Successive replacements in a nanobody against a Gilliamella DUF1364 protein

The target is a DUF1364 domain-containing protein from Gilliamella: MMIKQVIYRNSKWLDAVKSIEYCVLCGCYCQTQPAHRNEGKGMGMKTDDCACAALCNQCHYQIDNGKELTREERRILLDKAIVLTIIQLARRGKIGVMKA

The starting nanobody, numbered sequentially along its chain, is: QVQLQESGGGLVQAGGSLRLSCAGSGRLSSNFIVAWFRQAPGKEREFVSSILLIGNIPVYRDSVKGRFTIARDNAANAVYLQMNSLKPEDTAVYYCAAGVDSGDWDYWGQGTQVTVSS

Modelled complex:
């Protein structure tokens, strides 16, 4: 059996991320937006929707365009933020293991 | 096992300035976020500002942006909050907090009183 590589797309996942009322990187209480992981992808390509973080505008800008951060620092911060977002989604019951 | 100690609070006239410091007893990991919160009597604790220790990226609540500056003091193993153009509504106990997860702050200081008189 061959394993297919299909990019995960789910607008409900992104809606759940938007429901997190604070930026998982900086703690600012704000309207968050999904920030996709784009490390290793070509221009204009998005990773899977599950690989995104709930960020405020400031942190999202720093991750995407941060001249104050190195490329490695941006990658570290975004990957941390994605893990923290997944934890929040699971704690809030927004994601879970599907029933058989 | 980090203990946080705030200092620099006090009484100041409106329009004045204060500098708060948050010193750590142990080394703050580079993946920590350090934040200032404040709580006025009878009100909920509110976020004021934070700094991401990786990259030293400051973040501010809207009402203090342009008046307050958060920065890391590498020499003192501390984070400071420079508060300029202070207003009576800034009167509160200010708390320093630190953690890896910004939704679950692991370490807190005991607070320092800031009082702004008109």
């Amino acid at each position: 059996m061959m394993i297919k590589q299909v990019i995960y797309r789910n607008s409900k996942w992104l809606d759940a991320v938007k429901s997190i009322e604070y930026c998982v990187l900086c703690g600012c209480y704000c309207q968050t937006q999904p920030a996709h992981r784009n490390e290793g992808k070509g221009m204009g390509m998005k990773t899977d929707d599950c690989a995104c973080a709930a960020l405020c505008n400031q942190c999202h800008y720093q991750i995407d365009n941060g001249k104050e951060l190195t490329r490695e620092e941006r990658r570290i911060l975004l990957d941390k933020a994605i893990v923290l977002t997944i934890i929040q989604l699971a704690r809030r019951g927004k994601i879970g293991v599907m029933k058989a | 096992q980090v203990q946080l100690q705030e200092s620099g609070g006090g009484l100041v006239q409106a329009g004045g300035s204060l500098r708060l410091s948050c010193a750590g007893s142990g080394r703050l990991s580079s993946n920590f976020i350090v934040a200032w919160f404040r709580q006025a009597p009878g009100k909920e604790r509110e976020f004021v500002s934070s700094i991401l220790l990786i990259g030293n990226i400051p973040v501010y609540r809207d009402s203090v942006k342009g008046r307050f500056t958060i920065a890391r003091d590498n020499a003192a193993n501390a984070v400071y909050l420079q508060m300029n153009s202070l207003k009576p509504e800034d009167t509160a106990v200010y708390y320093c907090a630190a953690g890896v997860d910004s939704g679950d702050w692991d370490y807190w200081g005991q607070g320092t009183q800031v009082t702004v008189s008109s």

All structures and outcomes here are computed predictions, untested by experiment.

The first step is Ile54Leu, in the binder's CDR2, where isoleucine lies against the target's helical Glu73, Ile76 and Leu77. The replacement is predicted to be inconsequential. Leucine keeps Glu73 and Leu77 but loses Ile76, suggesting that either isomer covers this surface adequately. The starting design remains the incumbent, the best design so far.

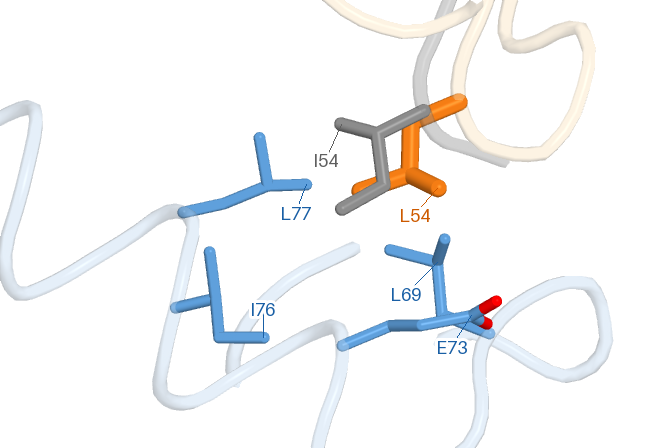
Ile54Leu near target Glu73, Ile76 and Leu77, with the old side chain gray, the new one orange and target residues blue. In every panel, a dashed line is a polar contact in that particular model; the text counts only contacts that most of the models share.

Next comes Ser102Phe in CDR3, where serine hydrogen-bonds to the backbone of target Cys23 and Val24. Relative to the incumbent, the predicted interaction is weaker. The variant has no reliable placement on the target, perhaps because a phenyl ring is too bulky here. Serine stays.

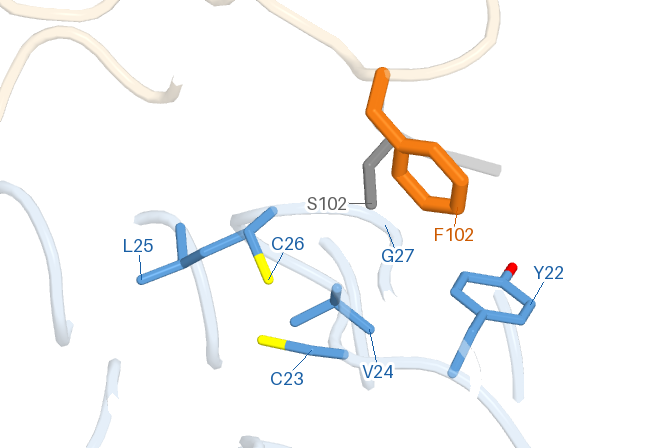
Ser102Phe beside the target loop from Tyr22 to Gly27.

Ser102Pro removes the same hydrogen-bonding hydroxyl. With it applied, predicted binding is greatly enhanced. Proline rests against target Tyr22, Val24 and Gly27, and binder Ile33 now meets target Cys26. A compact ring probably fits this loop while stiffening CDR3. The variant becomes the incumbent.

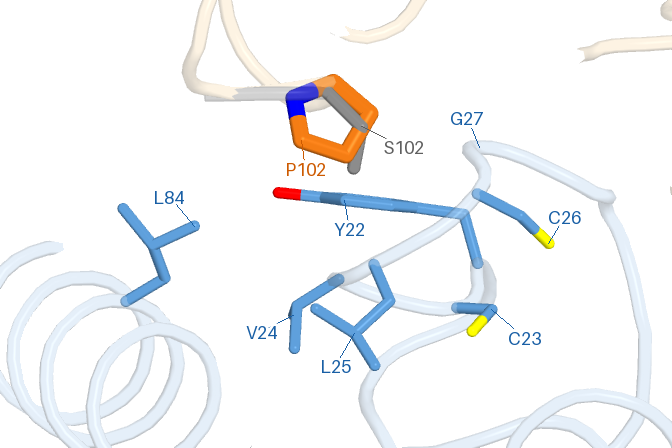
Ser102Pro with target Tyr22 to Gly27 and Leu84.

Leu52Val shortens a CDR2 side chain that touches target Leu25, Cys26 and Leu77. The sequence containing it is predicted to bind more tightly. Valine retains only Cys26, so added contact cannot explain the gain; the smaller residue may let its neighbors settle better. Val52 is carried forward.

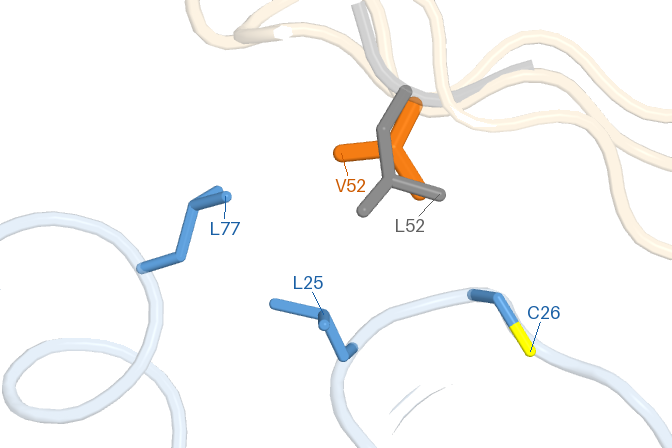
Leu52Val with target Leu25, Cys26 and Leu77.

The following step combines Ile54Leu and Pro102Ser. In the incumbent, Ile54 touches target Glu73 and Leu77, and Pro102 touches Tyr22, Val24 and Gly27. One would expect this variant to bind more weakly. Leucine meets target Ile76 and Leu77, serine recovers its hydrogen bonds, and binder Val52 reaches target Leu25. Since Ile54Leu alone was neutral earlier, losing proline is the likelier cause. Neither replacement is kept.

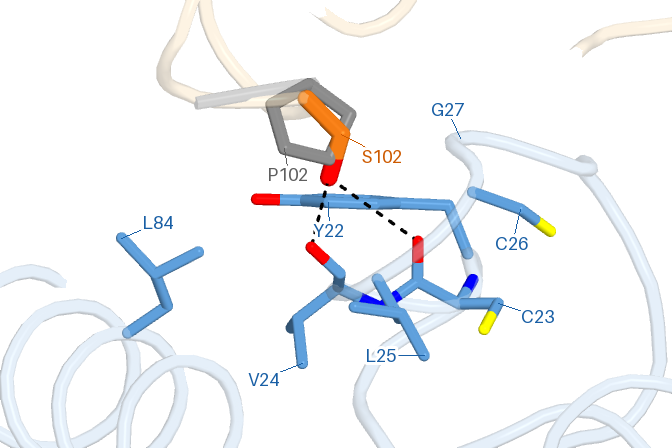
Pro102Ser with target Tyr22 to Gly27 and Leu84.

Val52Ala trims the binder side chain resting on target Cys26. The predicted effect is detrimental. Alanine only grazes target Leu77, although binder Ile57 gains contact with that residue. Position 52 seems to have an optimal size, with leucine too long and alanine too short to reach Cys26. Valine stays.

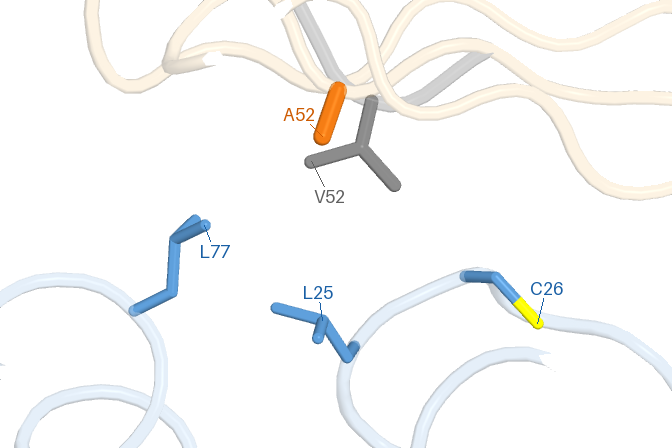
Val52Ala with target Leu25, Cys26 and Leu77.

Gly55Tyr adds a side chain where CDR2 just brushes target Leu69 and Glu73. Against the incumbent, the modelled interaction is much weaker. Tyrosine packs against target Leu69 and Leu77, and the backbone of binder Pro58 hydrogen-bonds to target Gln58. However, binder Ile54 loses both its contacts, and Asn31 in CDR1 loses its backbone hydrogen bond to target Lys80. The new side chain apparently displaces existing contacts, and it is discarded.

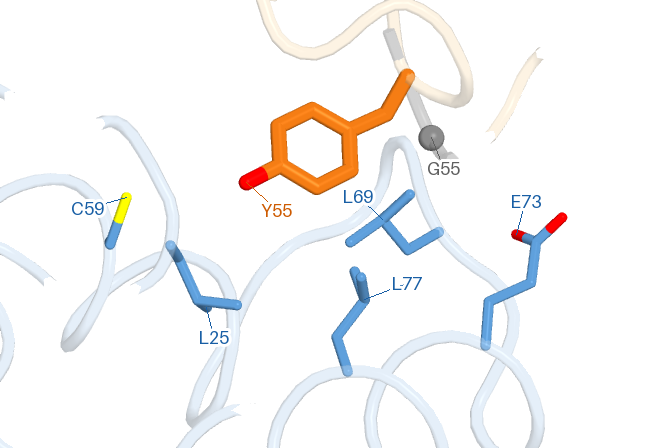
Gly55Tyr with target Leu69, Glu73 and Leu77.

Pro58Ile alters a CDR2 residue in marginal contact with target Gln58. Binding is predicted to be maintained. Isoleucine makes a backbone hydrogen bond to that glutamine, and binder Val52 reaches target Leu25, without evident benefit. The side chain probably contributes little, and proline stays.

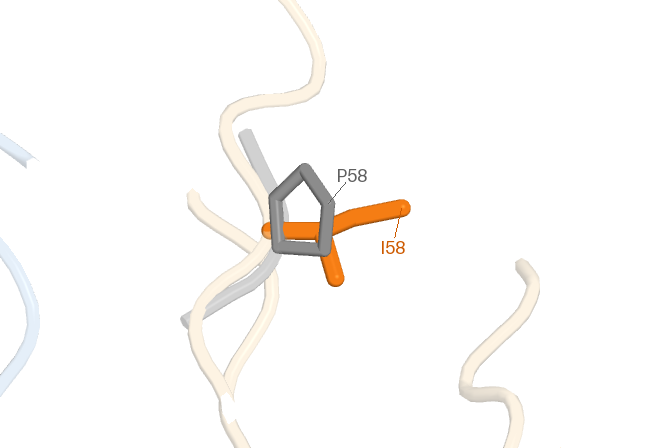
Pro58Ile, with no target residue near enough to be drawn.

Trp105Val, in CDR3, replaces a large ring that only skims target Cys26 and Gly27. This sequence is expected to bind more loosely. Valine makes no consistent contact with the target. Such slight contacts hardly explain the loss, so tryptophan, which is retained, may also support the shape of CDR3.

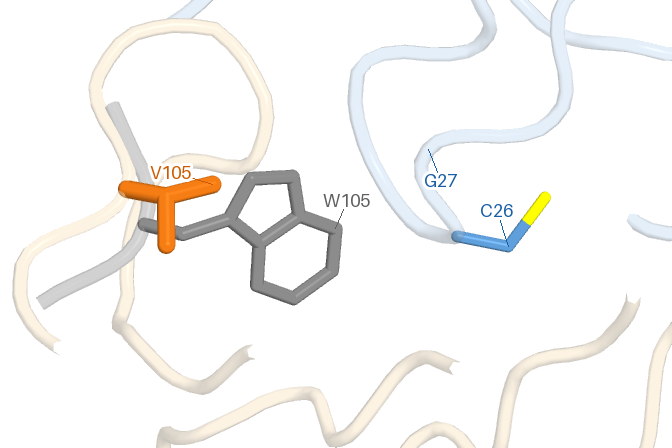
Trp105Val with target Cys26 and Gly27.

Ser50Trp and Gly55Thr arrive together in CDR2. Serine hydrogen-bonds to the backbone of target Cys26, while glycine lies lightly against Leu69 and Glu73. One would expect much weaker binding than the incumbent's. No dependable complex emerges. Either added side chain could crowd the interface, and this step cannot separate them. Both are dropped.

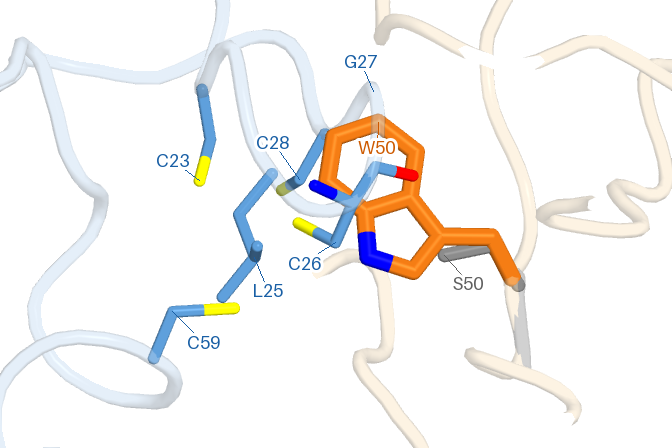
Ser50Trp, laid onto the earlier design's pose, with target Cys23, Leu25 to Cys28, and Cys59.

Ser50Met changes only the serine bonded to the backbone of target Cys26. The computed verdict is strongly detrimental. Again the binder finds no convincing position. Methionine lacks the hydroxyl and needs more room, either of which could matter so close to the target's main chain. Serine stays.

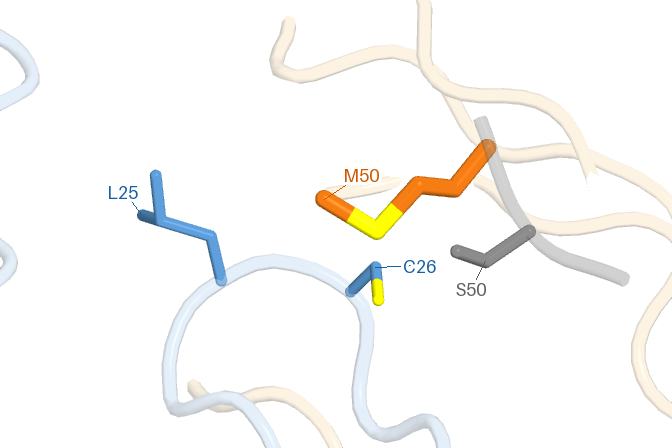
Ser50Met with target Leu25 and Cys26.

Another step pairs Ile33Val in CDR1 with Val100Tyr in CDR3. Ile33 touches target Cys26, and the backbone of Val100 hydrogen-bonds to target Lys80. Together they make the predicted interaction stronger. Val33 keeps its contact, while Tyr100 keeps the bond and also packs against Lys80. Binder Pro102 trades target Tyr22 for Leu25 and Cys26. An aromatic ring suits lysine's long aliphatic stem, but neither replacement can be credited alone. Both enter the incumbent.

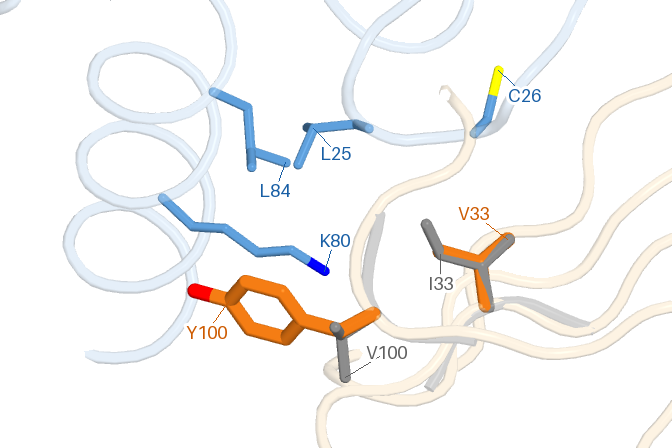
Ile33Val and Val100Tyr with target Leu25, Cys26, Lys80 and Leu84.

Val59Pro changes a CDR2 residue touching target Cys26, Cys28 and Gln58. With it applied, modelled binding is greatly reduced. Proline keeps the cysteines but loses Gln58, as does the backbone of binder Tyr60, which had hydrogen-bonded to it. Binder Val52 and Ile57 lose target Cys26 and Leu69, respectively, while Tyr100 gains Leu84 and Pro102 regains Tyr22. Proline's constrained backbone probably distorts this strand, and valine stays.

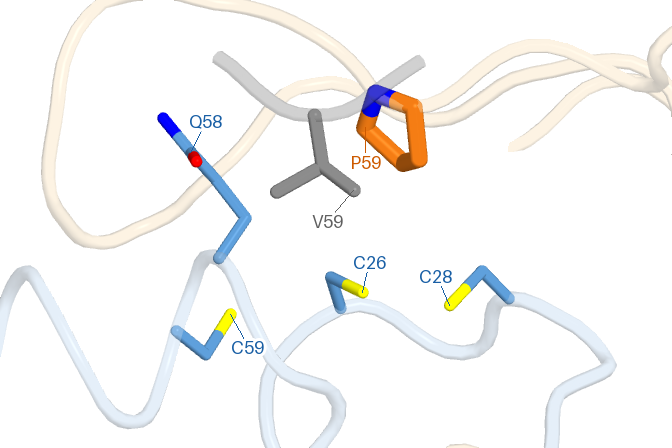
Val59Pro with target Cys26, Cys28, Gln58 and Cys59.

Gly55Ser puts a small side chain on the glycine that brushes target Leu69 and Glu73. The sequence is predicted to bind far more loosely. Serine grazes target Leu69 and Leu77. The backbone hydrogen bond to target Gln58 shifts from binder Tyr60 to Pro58, and Tyr100 gains target Leu84, but Ile54 loses Glu73 and Pro102 loses Leu25. Since serine and tyrosine both fare poorly, the turn may need a conformation that only glycine adopts easily. Glycine stays.

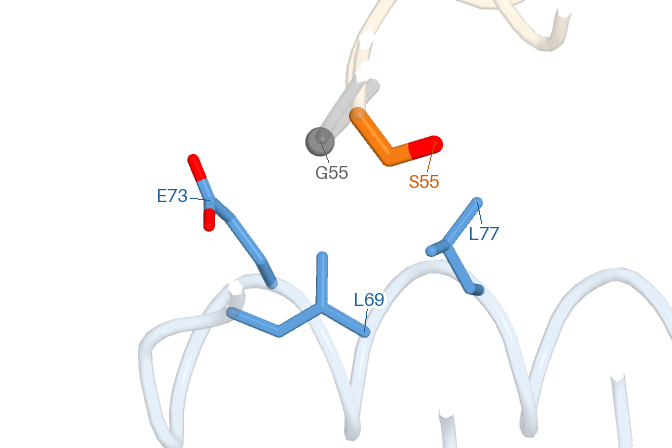
Gly55Ser with target Leu69, Glu73 and Leu77.

Asn31Gln lengthens the CDR1 residue whose backbone hydrogen-bonds to target Lys80. One would expect binding about as tight as the incumbent's. The bond persists, presumably because it does not depend on the side chain. The incumbent is unchanged.

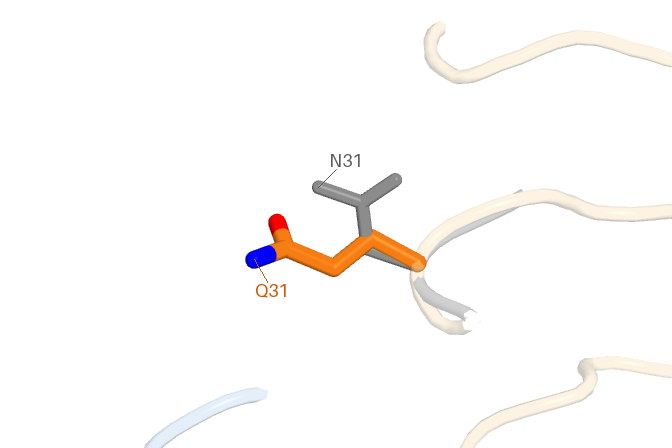
Asn31Gln, with no target residue near enough to be drawn.

Ser50Asp and Pro58Lys introduce two charges into CDR2, replacing the serine bonded to the backbone of target Cys26 and the proline grazing target Gln58. The predicted effect is severely detrimental. Aspartate touches Cys26 without the hydrogen bond, lysine still only grazes Gln58, and the binder's framework Phe47 loses target Gly27. Burying a carboxylate may be costly, and earlier steps point toward position 50, though neither replacement is isolated. Both are rejected.

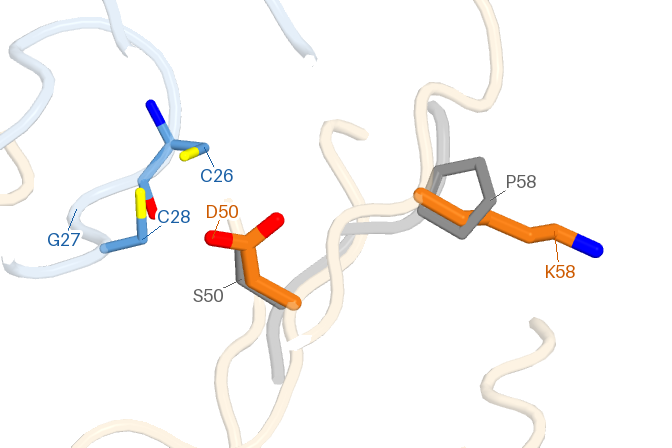
Ser50Asp and Pro58Lys, with target Cys26, Gly27 and Cys28.

The best design overall carries Ile33Val, Leu52Val, Val100Tyr and Ser102Pro, and is predicted, with a confidently modelled interface, to bind far better than the start: QVQLQESGGGLVQAGGSLRLSCAGSGRLSSNFVVAWFRQAPGKEREFVSSIVLIGNIPVYRDSVKGRFTIARDNAANAVYLQMNSLKPEDTAVYYCAAGYDPGDWDYWGQGTQVTVSS

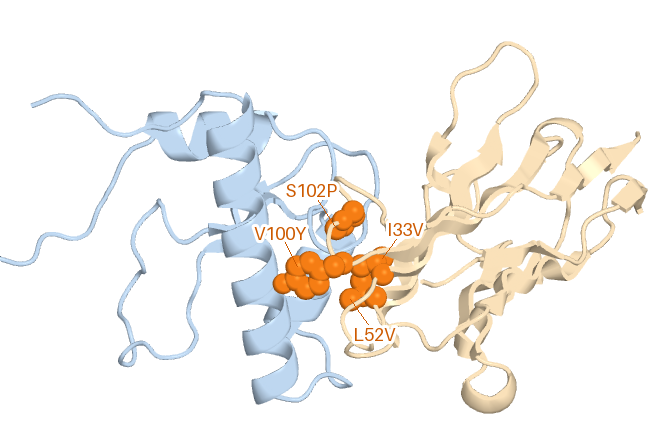
The final complex, with the target pale blue, the binder pale orange and side chains differing from the start as orange spheres.

The predictions favor a close fit around the target loop from Val24 to Cys28, centered on Cys26. On the binder, this means valines at 52 and 59, proline at 102 and a hydrogen-bonding serine at 50, supported by Phe47 and Trp105. The target's Leu69, Glu73 and Leu77 are covered by aliphatic residues at binder positions 54 and 57, with glycine preserved at 55. Binder Tyr100, favored jointly with Val33, lies along target Lys80, while Asp101 touches Leu84. Backbone hydrogen bonds from binder 31 and 100 to Lys80, and from 60 to Gln58, complete the interface.

Binder positions 31, 54 and 58 tolerate the single replacements tried. The predictions disfavor bulk or charge at 50, a side chain at 55, proline at 59, phenylalanine at 102, and shrinking 52 to alanine or 105 to valine.